Interviewer: An arginine on one of the target's strands stands out, a positive charge flanked by a methionine and a phenylalanine. The target is a DUF4352 domain-containing protein from Flavobacteriaceae: MNQLTISISLILKKINEELMKKTFLILLIVPLLSFSQKNIGIEDKFKITESIEAFSTGILFSKRVEISTTPTGTNVEKAEKGYKFLEMMIRMKNITKITQSLDLAKFQLVDEKSTVYTPNLCQANNLNKIYCDKFDFKLKKNKKKFILITFSPLIPDDISIKTIRYDGVDIYEFKE

The starting 72-residue minibinder is: MVEIEQSKNNIFINVELKNAEVIFLITKEDGKYEIDILTRRPGKPPEMKVVEAKTEEEVVDVVGRYVRRALQ

The predicted pose of the binder on its target:
């Protein structure tokens, strides 16, 4: 499959245009653009189980996250110096003709030092965060769902994720 | 602040704004672009959307639209 690359310069130009529109009254402010490589997008689709496939997955590193599980909660936790919160945004598809369940608490991320990170909070569109072991994840035939998972413990700033694991099985290995 | 990571099959963008964070994961599937969009604001549930686009120009437009929405 021939993969077309989108011009990053066009994307940056568009983002800059929107930022300048908002800051129109402060015309001399130039946004600081940075090309950091902490967030990781996954190139390929992969099976989580025989019945559920991930086809859009990103690993996020965040200094602050909202950890409240109530609608009115405003408890934003800041990671201690030298560490970040580890999160995964993942879109999954049921590739079968029957409703499938998935225990989101069985995901793990494994870093290059073999430290294992386990799900803490799970979240779907416009819903409160729920502890992942209490998230009733079901996916009807041919349906897709987009989930955000916040992991524990915090990850050191300079450590990379090497593996996604589900139910003790390595389901994806990041390439060097 | 804007962070971009590109690989051969996807582009991952994090746009940090004063009161919001917008994250785009852009992939190509079956000749179409799919754009996963995570918008986060302090104290609010995230908005999580998927948008299809047929062309690079449409992808750029979607990114611009969601950055604009997040600035409001």
């Amino acid at each position: 499959m021939n993969q077309l690359t989108i011009s990053i310069s066009l994307i940056l130009k568009k983002i800059n245009e929107e930022l300048m529109k908002k800051t129109f009254l402060i015309l001399l402010i130039v946004p600081l653009l940075s090309f950091s490589q902490k967030n990781i997008g996954i190139e390929d689709k992969f099976k989580i189980t025989e019945s559920i496939e991930a086809f859009s997955t990103g690993i996020l590193f965040s200094k602050r996250v909202e950890i409240s599980t109530t609608p009115t909660g405003t408890n934003v936790e800041k990671a201690e110096k030298g560490y970040k919160f580890l999160e995964m945004m993942i879109r999954m598809k049921n590739i079968t003709k029957i409703t499938q369940s998935l225990d989101l608490a069985k995901f793990q991320l494994v870093d290059e030092k073999s430290t294992v990170y386990t799900p803490n909070l799970c979240q779907a569109n416009n819903l409160n965060k729920i502890y992942c072991d209490k998230f009733d994840f079901k996916l009807k035939k041919n349906k897709k769902k987009f989930i955000l998972i916040t992991f524990s413990p915090l990850i050191p700033d300079d450590i990379s994720i090497k593996t996604i694991r589900y139910d003790g099985v390595d389901i994806y290995e990041f390439k060097e | 602040m804007v962070e971009i990571e590109q690989s051969k099959n996807n582009i991952f963008i994090n746009v940090e704004l004063k009161n919001a964070e917008v994250i785009f994961l852009i992939t190509k599937e079956d000749g179409k672009y799919e754009i996963d969009i995570l918008t986060r604001r302090p104290g609010k549930p995230p908005e999580m959307k998927v948008v299809e686009a047929k062309t690079e120009e449409e992808v750029v437009d979607v990114v611009g639209r969601y950055v604009r929405r997040a600035l409001q």

What kind of evidence do we have?

Designer: Structures and outcomes alike are computed, with each change judged from a predicted interface rather than measured. Mutations are in the binder, and the residues they contact are the target's. Each mutant is compared with the baseline, the best design so far, which carries on unless replaced.

Interviewer: What about E34R with E56R?

Designer: Glu34 forms salt bridges with that arginine, Arg91, and with Lys144, while Glu56 touches Ile6 and hydrogen-bonds to Ser7's backbone. The mutant ranks lower, with no reliable binding mode. Arg34 would plausibly be repelled by the positive pair, though either mutation could be responsible.

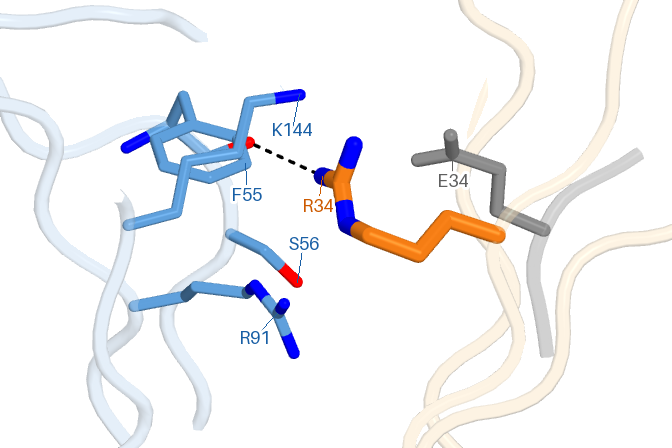
E34R near target Arg91 and Lys144, with the old side chain gray, the new one orange and target residues blue. The close-ups each come from a single predicted structure, whose polar contacts are dashed; a bond that most other predictions lack is treated as absent in the text.

Interviewer: And D30F with R40S?

Designer: Asp30, in a loop, has no lasting contact. Arg40 hydrogen-bonds to Ser62 and pairs with Glu87. This is a far poorer predicted binder, and its placement is uncertain. Serine probably cannot replace the long, charged arginine.

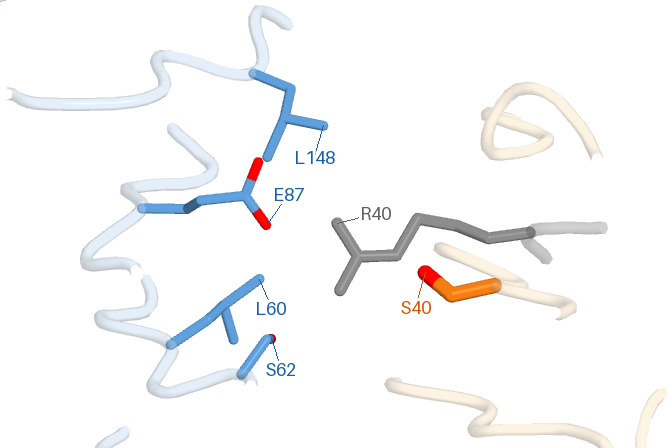
R40S near target Ser62 and Glu87.

Interviewer: What do F12Y and M48T do?

Designer: Both strand residues have many neighbours. Phe12 lies against Asn39, Ile40, Gly58, Leu60 and Met89. Met48 contacts Ala124, Phe146, Ile147 and Leu148, and its backbone bonds to Asn125. The pair is predicted to be very damaging, leaving no dependable arrangement. Adding hydroxyls to two largely greasy patches may be the cost.

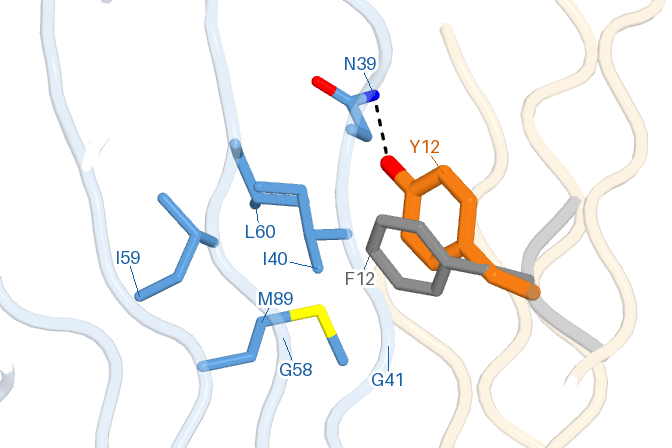
F12Y among target Ile40, Leu60 and Met89.

Interviewer: Take I4Y, E5V, D36E and V60A.

Designer: Ile4 touches Ile8 and Leu12, Glu5 grazes Ser36 and Asn39, and helical Val60 meets Leu10 and Lys14. Asp36 bonds to Ser56, touches Phe146 and pairs with Arg91. The ranking hardly moves. Tyr4 adds Pro31 and Ala60 trades Lys14 for Ile11, while Glu36 loses the salt bridge, so gains may offset losses.

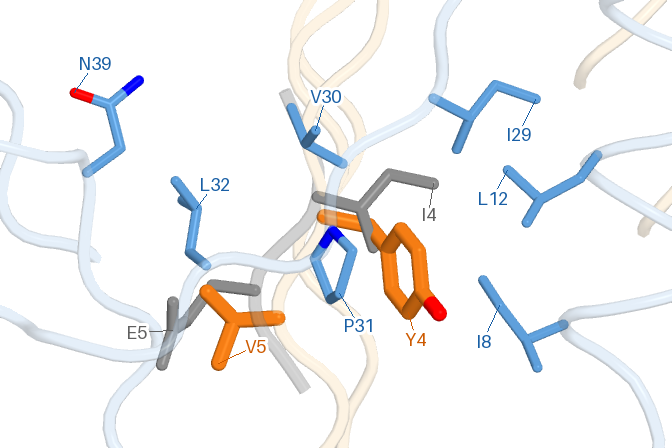
I4Y and E5V near target Ile8, Leu12, Pro31 and Asn39.

Interviewer: How about E34D, D36E, P45I and M48L?

Designer: Three alter the Arg91 partners and the methionine contact just described, while loop residue Pro45 only brushes Gln123. The set is predicted to be tolerated, without gain. Asp34 still pairs with Arg91, Ile45 reaches Thr74 and Asn128, and Leu48 retains Phe146 and Leu148. Conserving charge and hydrophobicity seems sufficient here.

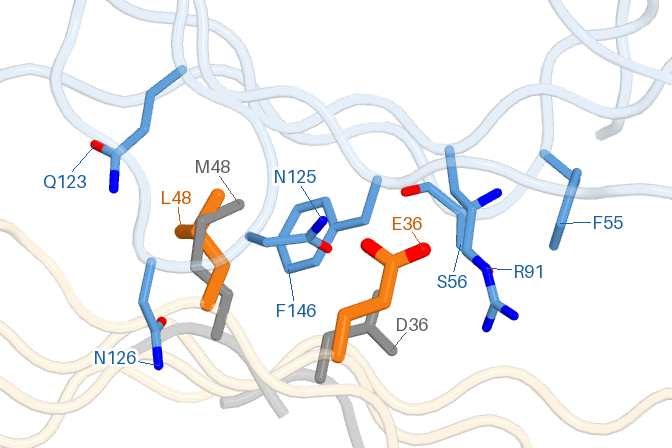
M48L and D36E near target Ser56, Arg91, Asn125 and Phe146.

Interviewer: What happens with N9Y and I13P?

Designer: Asn9 skims Gln3, Glu43 and Asp44 from a loop, and Ile13 rests on Ile11. The prediction comes out about level. The binder shifts, with Tyr9 reaching Ile40, Phe174 and Lys175, and Pro13 meeting Phe35. It apparently swaps one set of contacts for a comparable one.

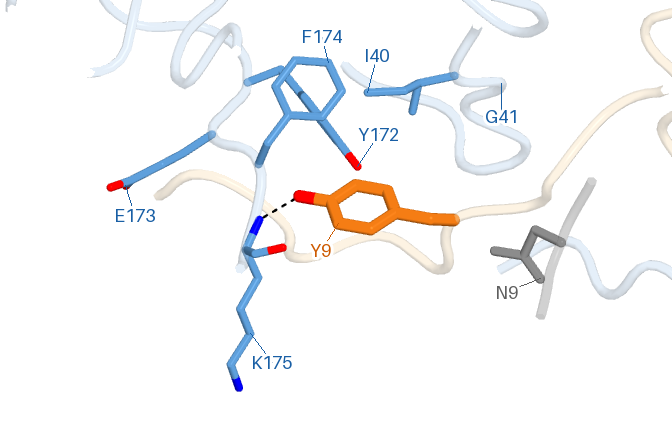
N9Y near target Ile40, Phe174 and Lys175, with the old binder laid onto the new pose.

Interviewer: Suppose F12Y accompanies E56L.

Designer: Phe12 has its broad patch around Leu60, and Glu56 its contacts with Ile6 and Ser7. This mutant comes out behind in the prediction. Tyr12 keeps only Leu60, and Leu56 touches Ser7 without the hydrogen bond. Either loss could matter.

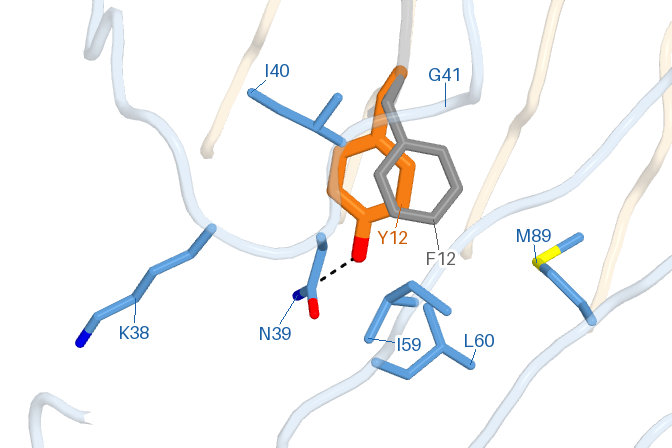
F12Y near target Asn39, Ile40, Leu60 and Met89.

Interviewer: And V2T with V50R?

Designer: Val2 touches Ile15 and bonds backbone to backbone with Ser34. Val50 lies on Arg91 and Phe146. Together the mutations are predicted to destabilize the complex. Thr2 trades its contacts for Leu12, and Arg50 puts a positive charge beside Arg91, which likely repels it.

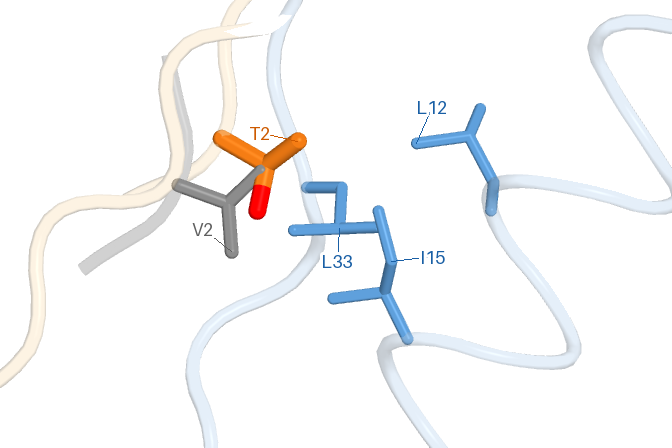
V2T near target Leu12 and Ile15.

Interviewer: What about M48T with G64H?

Designer: Met48 spans the patch around Phe146, whereas helical Gly64 scarcely meets Lys14 and Glu18. The mutant ranks lower and finds no convincing placement. Threonine may be too short and polar for the patch, although histidine could also crowd the helix contact.

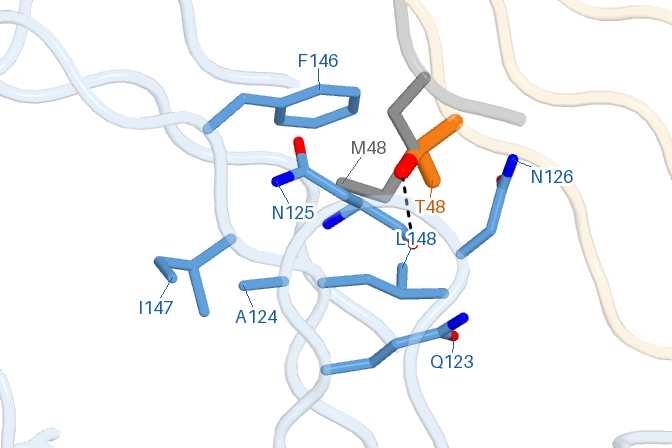
M48T near target Asn125, Phe146, Ile147 and Leu148.

Interviewer: Consider I4M, E5Q, M48F and G64A.

Designer: Ile4 and Met48 make hydrophobic contacts, while Glu5 and Gly64 are marginal. The result is a poorer predicted binder. Met4 adds Ile11 and Gln5 bonds to the backbone of Asn39 and Gly41, but Phe48 loses Ile147 and the backbone hydrogen bond. A rigid ring may fit less well than flexible methionine or leucine.

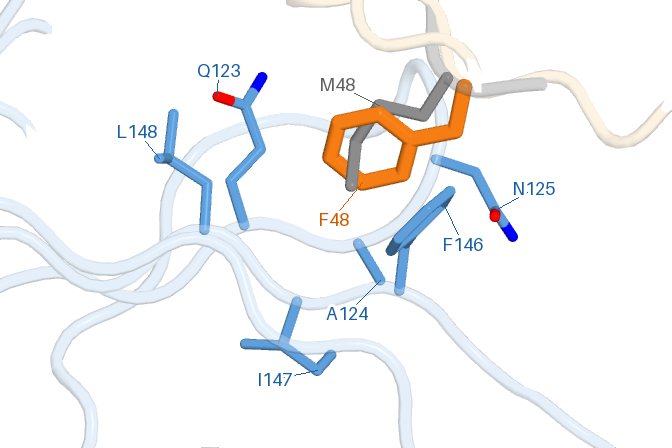
M48F near target Asn125, Phe146, Ile147 and Leu148.

Interviewer: What of K8L and I11E?

Designer: Lys8 grazes Gln3 and Glu43, and Ile11 leans on Ile6. The prediction is essentially unchanged. Leu8 forms a backbone bond with Leu4, perhaps compensating for Glu11, which makes only faint contacts.

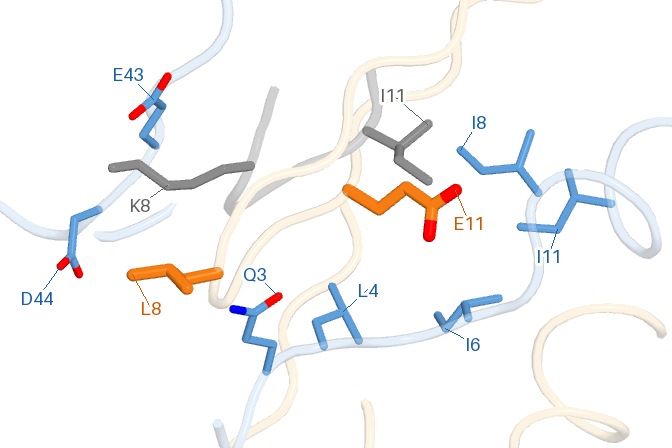
I11E and K8L near target Leu4, Ile6 and Glu43.

Interviewer: And T27S with V60A?

Designer: Thr27 just brushes Ser56 from its strand, and Val60 meets Leu10 and Lys14. The pair ranks higher and becomes the baseline. Ser27 remains peripheral, Ala60 sits against Leu10 and Ile11, and the binder's Arg40 exchanges its Ser62 bond for a Glu66 salt bridge. Smaller side chains may allow closer seating, though V60A also appeared in a neutral mutant.

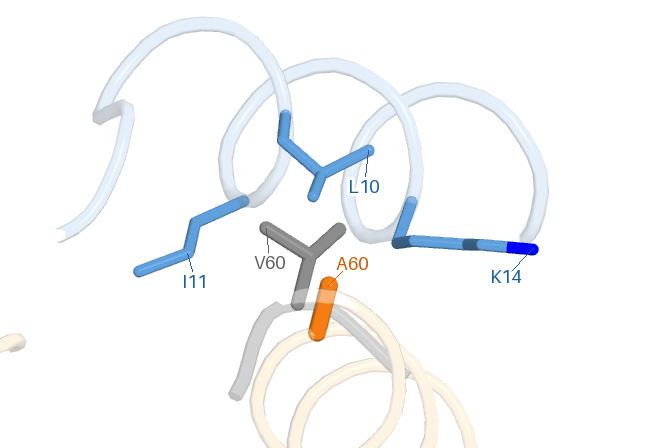
V60A near target Leu10, Ile11 and Lys14.

Interviewer: How does I11E fare with E29Y?

Designer: In this baseline, the binder's Ile11 touches Leu4, Ile6 and Ile8, while Glu29 pairs with Lys45 and contacts Phe55. The combination is predicted to be advantageous and is carried forward. Neither new side chain holds a firm contact, so their own interactions don't explain it. New hydrogen bonds from binder residues 7, 9 and 10 to Glu43 and Gly41 may contribute.

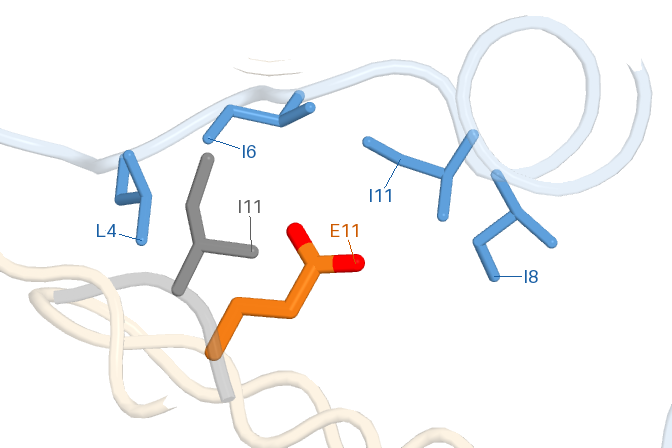
I11E near target Leu4, Ile6, Ile8 and Ile11.

Interviewer: Take Q6E, I26V, D36N and V50A.

Designer: Gln6 bonds to Ile6's backbone, and Ile26 touches the same residue. Asp36 pairs with Arg91, and Val50 rests against that arginine. The mutant comes out ahead in the prediction, making it the baseline. Glu6 and Val26 lose steady contact, Ala50 still touches Arg91, and Asn36 hydrogen-bonds to both Arg91 and Ser56's backbone. The amide may suit this spot because it both donates and accepts, but its contribution isn't isolated.

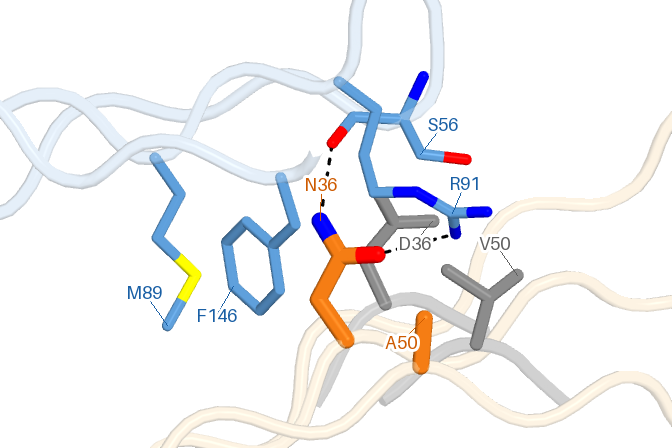
D36N and V50A near target Ser56, Arg91 and Phe146.

Interviewer: What about E5R, N10Q, Y29D and R40K?

Designer: Glu5 touches Lys38, and Asn10 bonds to the backbone of Ile42 and Glu43. Tyr29 now lies on Lys45 and Phe55 and bonds to Ser56's backbone, while Arg40 bridges Glu66 and Glu87. This mutant ranks far lower. Arg5 finds new hydrogen bonds, but Gln10 loses the Glu43 bond, Asp29 keeps only a Lys45 salt bridge, and Lys40 loses Glu66. Several losses probably add up.

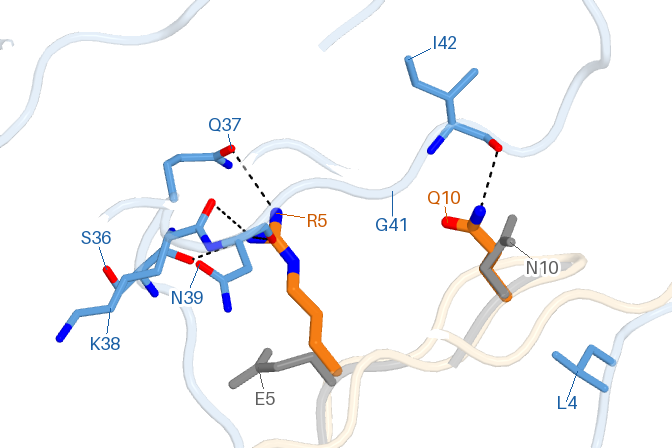
N10Q and E5R near target Gln37, Asn39, Gly41 and Ile42.

Interviewer: And E11I with P45I?

Designer: Glu11 has no stable partner, and Pro45 skims Thr74, Gln123, Leu127 and Asn128. The pair is predicted to stabilize the complex and is kept. Restored Ile11 meets Ile6, Ile45 stays peripheral, and the binder's Phe12 regains Met89. Hydrophobic packing may help, though position 11 has accommodated both residues.

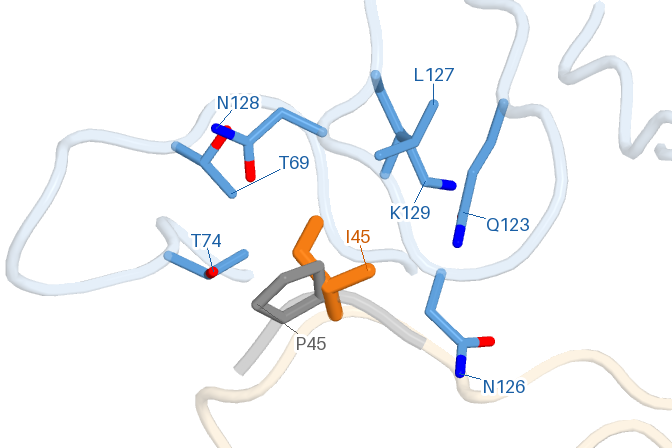
P45I near target Thr74, Gln123, Leu127 and Asn128.

Interviewer: Which design is best overall?

Designer: That one, a far better predicted binder than the start, with a confidently modelled interface. It carries Q6E, I26V, T27S, E29Y, D36N, P45I, V50A and V60A: MVEIEESKNNIFINVELKNAEVIFLVSKYDGKYEINILTRRPGKIPEMKAVEAKTEEEVADVVGRYVRRALQ

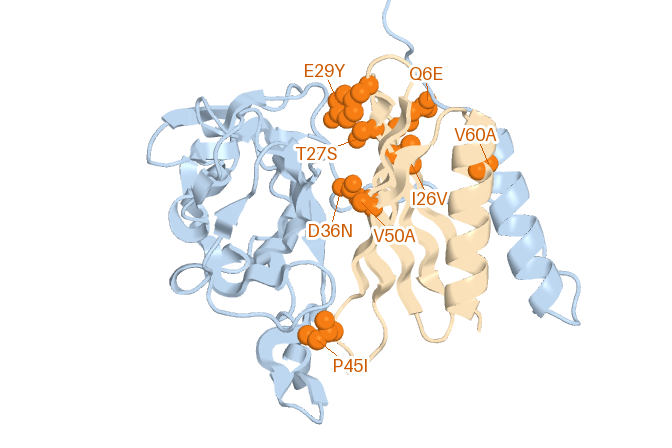
The final complex, target pale blue and binder pale orange, with side chains that differ from the start as orange spheres.

Interviewer: So what does this target want?

Designer: The predictions favor two hydrophobic anchors on the binder: phenylalanine at 12 against Leu60 and Met89, and methionine, or perhaps leucine, at 48 against Phe146 and Leu148. Around the target's Arg91 they favor an acid at 34, a hydrogen-bonding residue such as asparagine at 36, and a small nonpolar one at 50. Arginine at 40 complements Glu87, and asparagine at 10 grips the target's loop backbone. Nonpolar residues at 2, 4 and 60 cover the target's first helix.

They argue against positive charge beside Arg91, tyrosine at 12, threonine or phenylalanine at 48, and replacing Arg40 or Glu56. Every mutant combines changes, so each preference remains an inference.